# Designing a minibinder against a Dermabacter UPF0102 protein

The target is the UPF0102 protein HMPREF1484_00109 from Dermabacter.

Target sequence: MTITTEVDTRGADTLSTKKLGNLGEDIAADILTRAGYEILERNFSTRHGEIDIVALDGDTLVFIEVKTRRSLVMGSAVEAVDSRKVRKLRTMIGAYFLERSPQHSGVRLDAFGVFVMPGGHVDVTHLKAVGS

Starting binder sequence: MSAFERVASASPELRRFLESLSPEERERLQSRMAGFSDGEIDDMLEKALGSERKQREFLEEAATNPAKFLAFVDLFTAIRRAQ

Co-folded model of the target and the binder:
């Protein structure tokens, strides 16, 4: 919930939508790294879309979707991932395996919410295993 | 014949890789493949070892079928590690 990040969030509440998304991905990567994840890829392009972050949590290969938006309150909920979106994510993950095959003992899909509040304060939510 | 042996018989490189797996990893692979018939396993292997078009066909099937998705991940990991 309360976070400390090395990413500069000054003025984040006034950024364009694209710059806000980029900042959110930087924040997610910083937090994941501090939590012991090894970041393998960012913004991996497939014909079906882009995978925001691919990381190792120990020997588990984790595909992370980062959602960044402005919020007026702490504790904003990350939207549930429906079955159609899970199928699309499986397509993107499968495309990743056609190009890369890192050693792993399992696969996991996570959602990472980054909520930028007035004054550039940031709240995060990390939901594990959202497509299981 | 086990599903593990069927996959290992697809190429000498795959056999060598699969034989290098720990007992735990081996059991996990066998369990993932056990839900498929011999024909389904052969079809997945033909696609995984086939042309780019065949591999994308397998990907499309895997996207809508969780059991095939896990098989897809395991097979392509094995194929690429064997190369």
């Amino acid at each position: 919930m309360t976070i400390t990040t090395e990413v500069d969030t000054r003025g984040a509440d006034t950024l364009s939508t694209k710059k806000l998304g980029n900042l959110g991905e930087d924040i997610a990567a910083d937090i994941l790294t501090r939590a012991g994840y090894e970041i393998l890829e960012r913004n991996f392009s497939t014909r079906h879309g882009e995978i925001d972050i691919v990381a190792l949590d120990g020997d588990t290969l984790v595909f992370i979707e980062v959602k960044t938006r402005r919020s007026l309150v702490m504790g904003s909920a990350v939207e549930a991932v429906d079955s159609r979106k899970v199928r699309k994510l499986r397509t993107m993950i499968g495309a990743y395996f056609l190009e890369r095959s890192p050693q792993h003992s399992g696969v996991r899909l996570d959602a990472f919410g980054v909520f930028v509040m007035p004054g550039g304060h940031v709240d995060v939510t990390h939901l594990k295993a959202v497509g299981s | 014949m086990s599903a593990f042996e069927r996959v290992a018989s697809a190429s000498p490189e795959l056999r060598r890789f699969l034989e290098s797996l720990s007992p735990e990893e081996r059991e996990r692979l066998q369990s993932r493949m056990a839900g498929f018939s011999d024909g389904e396993i052969d079809d997945m292997l033909e696609k995984a070892l086939g042309s780019e078009r065949k591999q994308r066909e397998f990907l499309e099937e895997a996207a809508t079928n969780p059991a095939k998705f896990l098989a897809f991940v395991d097979l392509f990991t094995a194929i690429r590690r064997a190369q």

All structures and effects on binding described here are computed predictions, not measurements.

## 1. Alanine 63 to tryptophan

The starting design is the first template, meaning the best design so far. Its Ala63, in helix 5, rests against target Thr91 and makes a backbone hydrogen bond to target Arg90. Does tryptophan here give the target a stronger predicted partner?

No, a far weaker one, with no reliable bound arrangement. Alanine probably sits too close to the target helix to leave room for an indole ring.

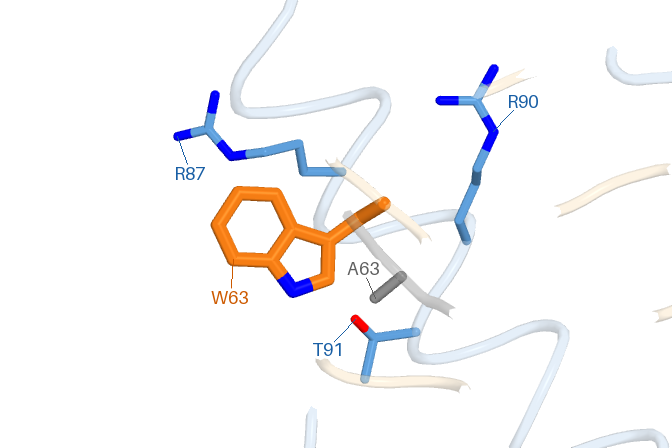
Alanine 63 to tryptophan, with the old side chain in gray, the new one in orange, and target Arg87, Arg90 and Thr91 in blue. In every panel, a dashed line is a polar contact in that particular model; the text follows the consensus of the predictions, so the two can differ.

## 2. Threonine 77 to leucine

Binder Thr77, in helix 6, touches His104 in a target loop. True or false: leucine here would cost some predicted binding?

True, a great deal is lost, and the binder's placement becomes uncertain. The spot beside this histidine may suit a small, partly polar side chain better than a longer hydrophobic one.

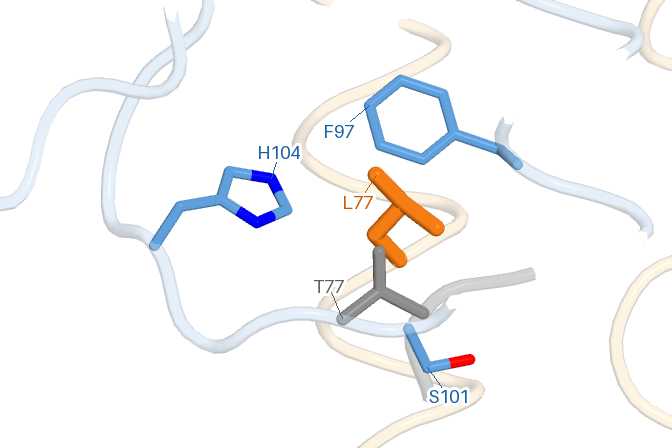
Threonine 77 to leucine, with target Phe97, Ser101 and His104.

## 3. Threonine 64 to asparagine

Binder Thr64, in helix 5, lies against target Arg87. How does asparagine change binding?

It leaves predicted binding about as is, and the template keeps threonine. Asn64 holds the contact with Arg87 and adds a hydrogen bond, while binder Ala63 also meets that arginine. The new bond may do little more than replace one with water.

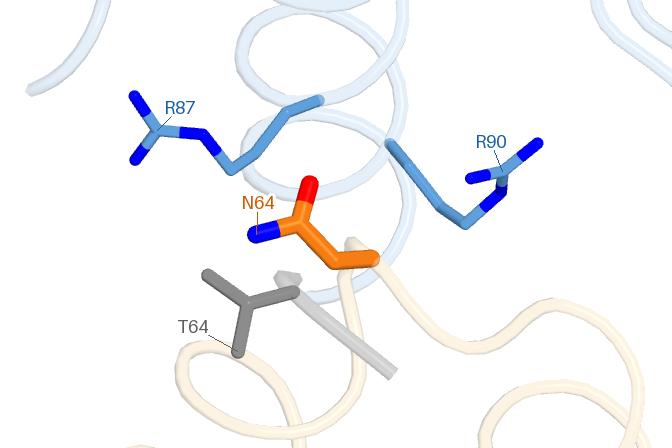
Threonine 64 to asparagine, with target Arg87 and Arg90.

## 4. Leucine 18 to valine, threonine 77 to glutamate

Binder Leu18, in helix 2, has no consistent target contact, while Thr77 touches target His104. Do valine and glutamate make a stronger partner than the template?

No, the predicted partner is much weaker and has no dependable position on the target. Glutamate may be too long for position 77, as leucine may be, but valine could also disturb the binder's own packing.

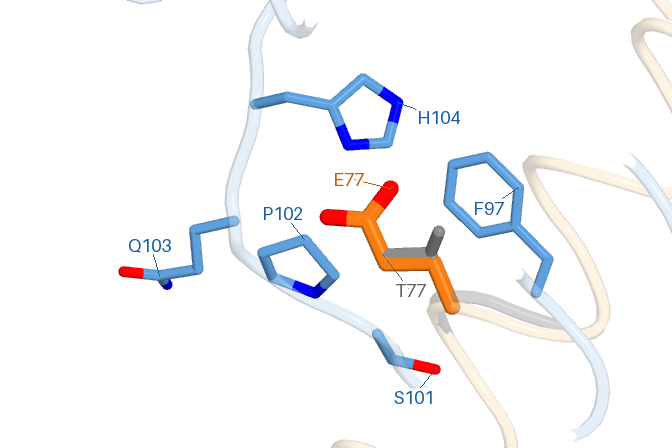
Threonine 77 to glutamate, with target Phe97 and Ser101 through His104.

## 5. Alanine 48 to lysine, leucine 59 to phenylalanine

Binder Ala48, in helix 4, makes no lasting target contact. Leu59, in helix 5, covers target Thr91, Gly94 and Ala95. True or false: lysine and phenylalanine would weaken binding?

True, predicted binding falls sharply, leaving no trustworthy contacts to inspect. A rigid aromatic ring may fit poorly where the helices approach closely, although the lysine's effect cannot be separated out.

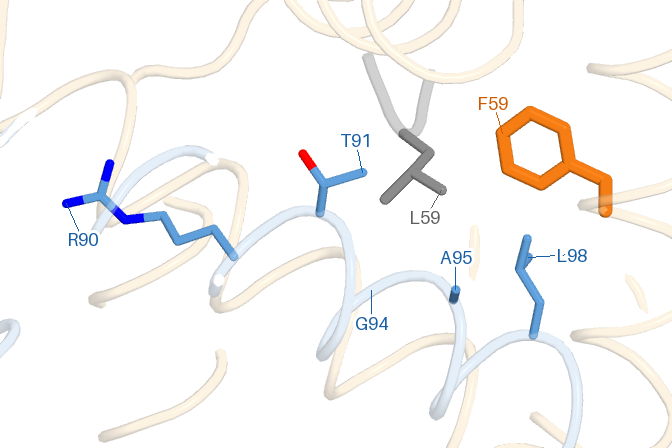
Leucine 59 to phenylalanine, overlaid on the template's pose, with target Thr91, Gly94 and Ala95.

## 6. Alanine 63 to tryptophan, arginine 81 to histidine

Binder Ala63 meets target Arg90 and Thr91. Binder Arg81, in helix 6, hydrogen-bonds to the backbone of target Ser101 and touches target Gln103. What do tryptophan and histidine do to binding?

They severely erode predicted binding, and the complex is poorly defined. The tryptophan alone causes a large loss in variant 1, so this says little about histidine.

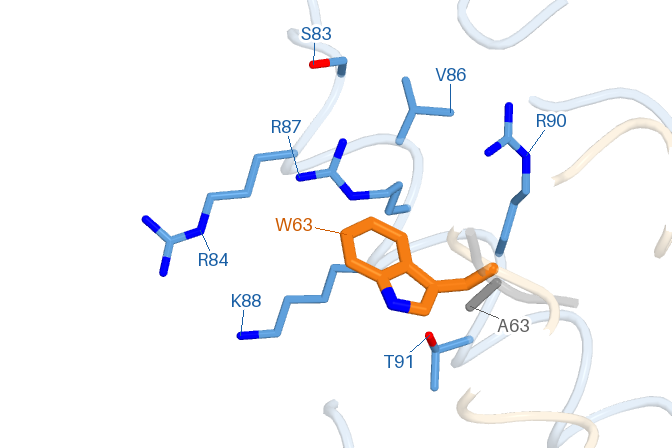
Alanine 63 to tryptophan, overlaid on the template's pose, with target residues including Arg87, Arg90 and Thr91.

## 7. Phenylalanine 72 to leucine

Binder Phe72, in helix 6, lies across target Gly94 and Leu98. Would leucine give the target a stronger partner?

No, on this template it gives a far weaker predicted one, which cannot be placed with confidence. The smaller side chain may remove packing that this version of the interface depends on.

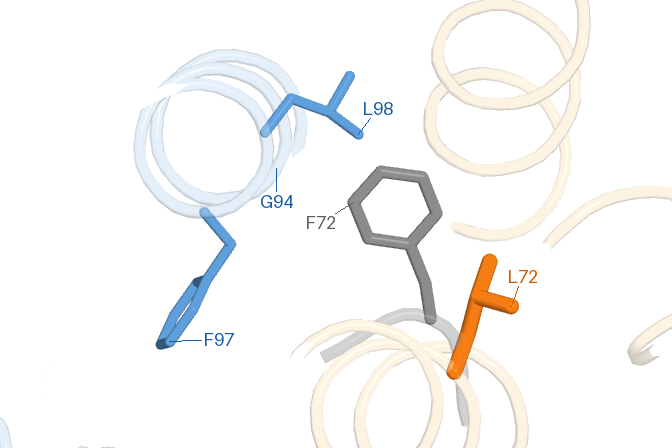
Phenylalanine 72 to leucine, with target Gly94, Phe97 and Leu98.

## 8. Alanine 63 to aspartate, arginine 81 to asparagine

Binder Ala63 sits by target Arg90 and Thr91, and Arg81 reaches target Ser101 and Gln103. True or false: aspartate and asparagine would sacrifice some binding?

True, the predicted loss is large, and no clear binding mode emerges. Despite the target arginines nearby, a carboxylate may be costly to bury at position 63. Shortening residue 81 could contribute too.

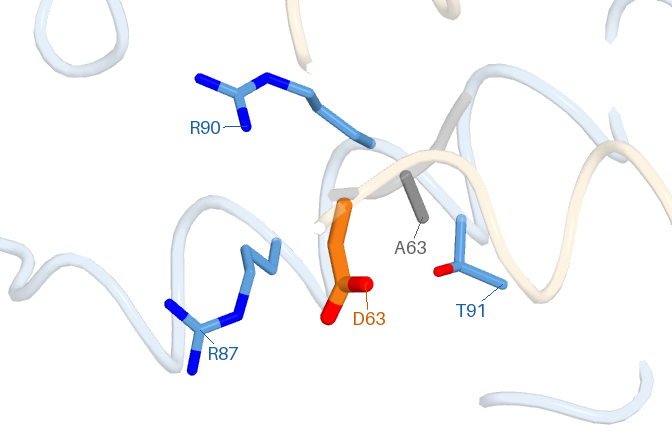
Alanine 63 to aspartate, overlaid on the template's pose, with target Arg87, Arg90 and Thr91.

## 9. Arginine 28 to glutamate, leucine 59 to glutamate

Binder Arg28, in helix 3, only grazes target Ser105, whereas Leu59 nestles against target Thr91, Gly94 and Ala95. How do two glutamates affect binding?

They greatly reduce predicted binding, and the new contacts are uncertain. Putting a charge into the largely nonpolar contact at position 59 is the likelier cause, though neither substitution is tested alone.

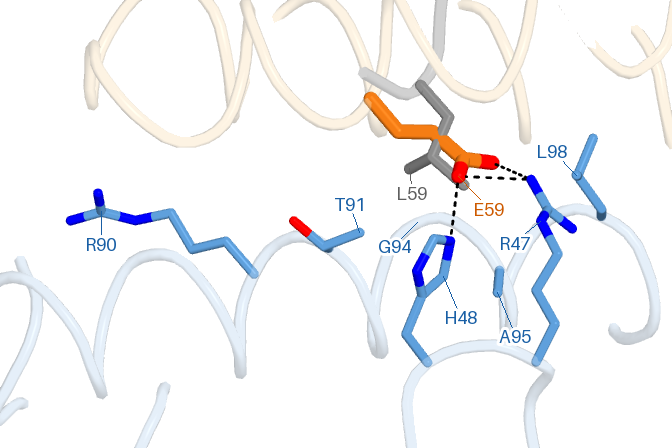
Leucine 59 to glutamate, with target residues including Thr91, Gly94, Ala95 and Leu98.

## 10. Arginine 81 to isoleucine

Binder Arg81 contacts target Gln103 and donates a hydrogen bond to the backbone of target Ser101. Is the isoleucine variant a stronger partner?

No, it is predicted to be weaker, so the starting design remains the template. Ile81 merely brushes Ser101. Its shorter, nonpolar side chain cannot hydrogen-bond to the loop, which plausibly explains the decline.

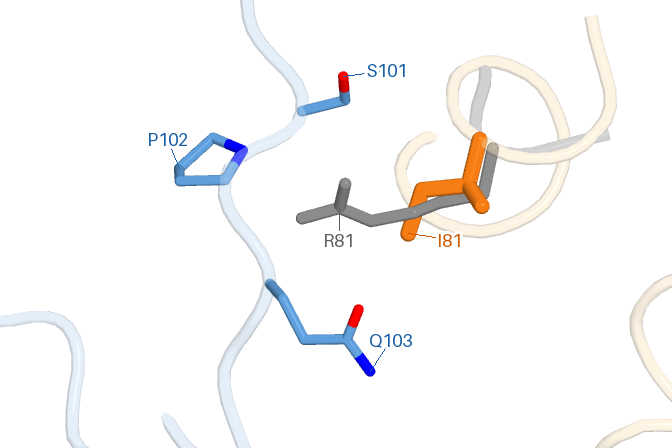
Arginine 81 to isoleucine, with target Ser101, Pro102 and Gln103.

## 11. Arginine 56 to glutamate, leucine 59 to isoleucine

Binder Arg56, in helix 5, holds its positive charge near that of target Arg47. Binder Leu59 touches target Thr91, Gly94 and Ala95. True or false: glutamate and isoleucine would cost binding?

False, the variant gains predicted binding and becomes the template. Glu56 lies against target Arg47, forms a salt bridge with it and hydrogen-bonds to target His48. Ile59 keeps Thr91 and Gly94 but trades Ala95 for target Leu98. Binder Gln55 now touches Leu98 too, and binder Ala63 meets target Arg87.

Turning repulsion into attraction is a likely benefit, but the repacking around isoleucine may also matter, and the two cannot be separated.

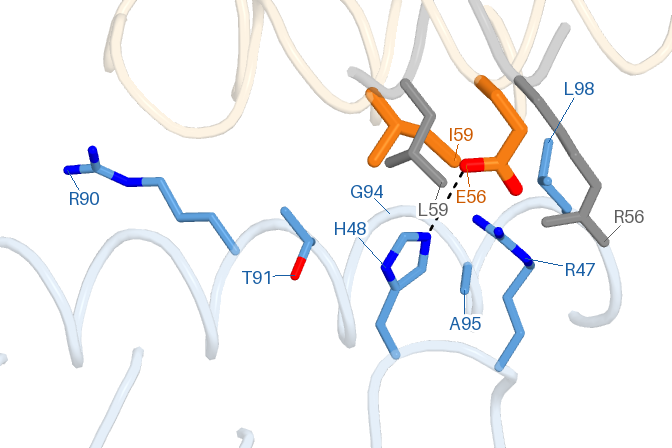
Arginine 56 to glutamate and leucine 59 to isoleucine, with target Arg47, His48, Thr91, Gly94 and Leu98.

## 12. Threonine 64 to aspartate, alanine 71 to valine

Binder Thr64 rests on target Arg87, while Ala71, in helix 6, has no regular target contact. How do aspartate and valine change binding?

They boost predicted binding, and both enter the template. Asp64 forms a salt bridge with Arg87, and binder Glu60 gains a salt bridge and a backbone hydrogen bond to the same arginine. Binder Arg81 loses its hydrogen bonds to target Ser101 and Gln103.

Charge pairing probably outweighs that loss. Val71 still makes no lasting target contact, though it could help indirectly.

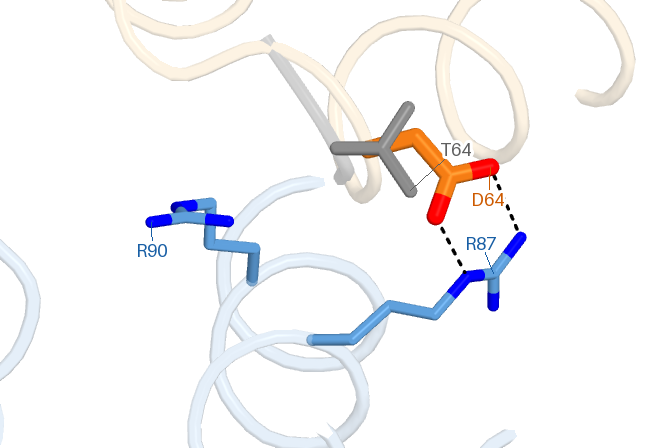
Threonine 64 to aspartate, with target Arg87 and Arg90.

## 13. Alanine 63 to tryptophan

Binder Ala63 now lies against target Arg87 and retains its backbone hydrogen bond to target Arg90. Does tryptophan make a stronger partner in this setting?

No, a far weaker one is predicted, with no reliable placement. The added salt bridges apparently cannot make up for crowding here.

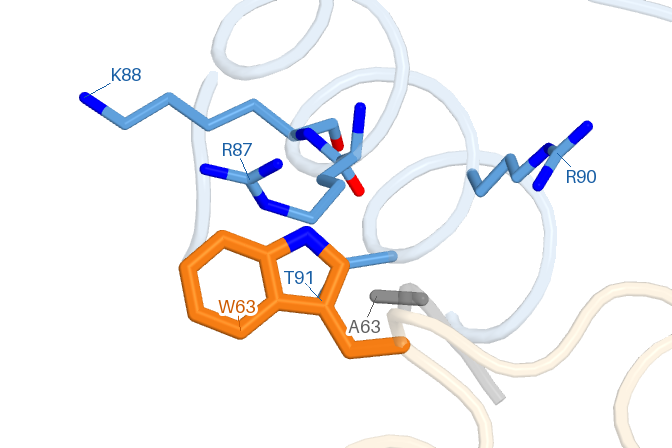
Alanine 63 to tryptophan, with target Arg87, Lys88, Arg90 and Thr91.

## 14. Alanine 63 to glutamine, arginine 80 to valine

Binder Ala63 contacts target Arg87 and Arg90. Binder Arg80, in helix 6, touches target Leu98 and Ser101 and hydrogen-bonds to the Leu98 backbone. True or false: glutamine and valine would reduce binding?

True, predicted binding drops steeply, and the bound arrangement is unclear. Glutamine, like every replacement tried at 63, is larger than alanine, and valine has no side-chain hydrogen bond donor. Either or both could be responsible.

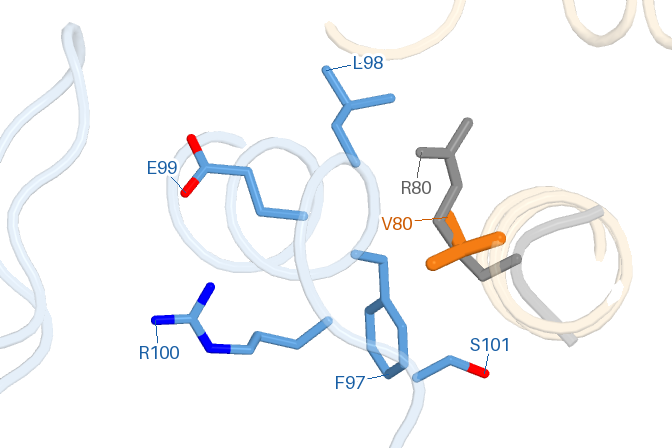
Arginine 80 to valine, with target Phe97 through Ser101.

## 15. Aspartate 64 to glutamate

Binder Asp64 lies against target Arg87 in a salt bridge. What does lengthening the acid do to binding?

It leaves predicted binding essentially unchanged, so aspartate stays. Glu64 still touches Arg87 but lacks the salt bridge, and binder Glu60 loses both of its bonds to that arginine. Binder Ala63 gains packing against target Arg90 and Thr91, which may compensate.

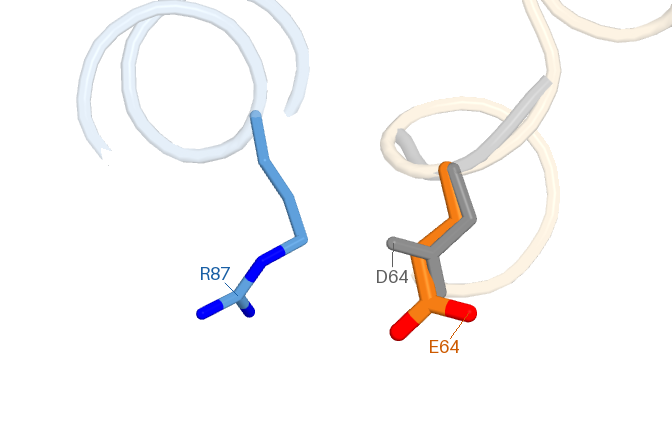
Aspartate 64 to glutamate, with target Arg87.

## 16. Phenylalanine 72 to leucine

In the current template, binder Phe72 rests only on target Gly94. Does leucine give the target a stronger partner here?

Yes, a stronger predicted partner, and the substitution is kept. Leu72 scarcely reaches Gly94, but binder Phe76 gains contact with target Phe97, binder Glu56 gains packing against target Arg47, and binder Arg80 adds a hydrogen bond to the backbone of target Glu99.

The same substitution causes a large predicted loss in variant 7, where the ring also touches target Leu98. With helix 5 now reaching Leu98 and held by salt bridges, the ring may be dispensable, and a smaller residue may let its neighbours settle closer.

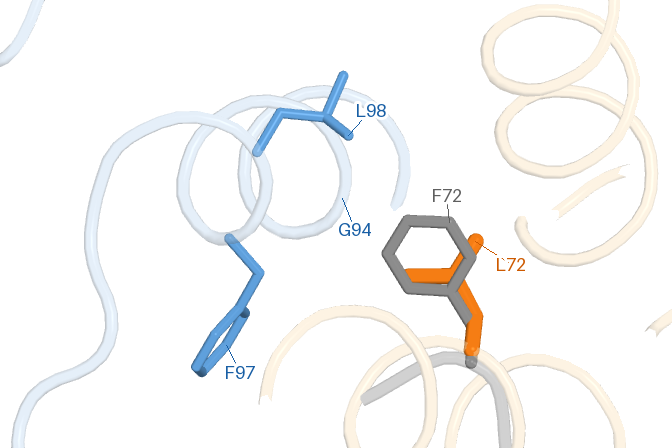
Phenylalanine 72 to leucine, with target Gly94, Phe97 and Leu98.

## What this target wants from a binder

Variant 16 is the best overall, with far better predicted binding than the start. It carries arginine 56 to glutamate, leucine 59 to isoleucine, threonine 64 to aspartate, alanine 71 to valine and phenylalanine 72 to leucine.

Final binder sequence: MSAFERVASASPELRRFLESLSPEERERLQSRMAGFSDGEIDDMLEKALGSERKQEEFIEEAADNPAKFLVLVDLFTAIRRAQ

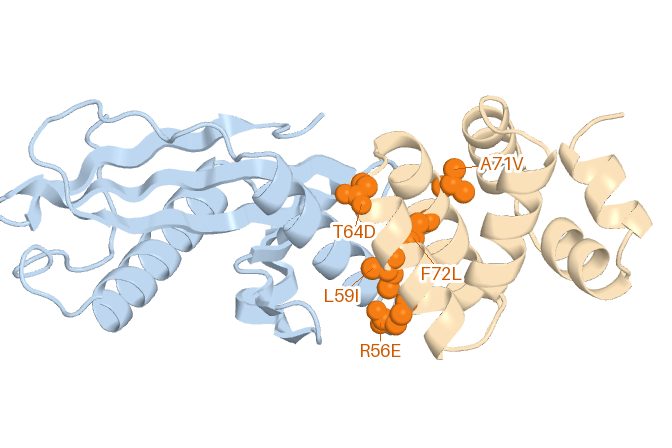
The final complex, with the target in pale blue, the binder in pale orange and side chains that differ from the start as orange spheres.

Binder helices 5 and 6 carry the modelled interface. The predictions favor acidic side chains facing the target's arginines: Glu56 for target Arg47, and Glu60 and Asp64 for target Arg87, with glutamate about as good at 64.

They also favor a closely fitted nonpolar centre. Binder Ile59 covers target Thr91, Gly94 and Leu98. Binder Pro66, Phe69, Val73 and Phe76, never varied, line the target helix from Arg90 to Leu98. At position 72, leucine is preferred to phenylalanine in the presence of the other four substitutions, but strongly disfavored without them.

Beside the target loop, the predictions favor compact Thr77 against target His104 and long hydrogen bond donors at binder positions 80 and 81. The evidence for these arginines is limited, since Arg80 is never changed alone and Arg81 has no steady contact in the final complex.

The predictions argue most clearly against tryptophan at 63, where alanine appears to suit the tight space, and against leucine at 77. Paired substitutions also caution against aspartate or glutamine at 63, an aromatic ring or negative charge at 59, and glutamate at 77.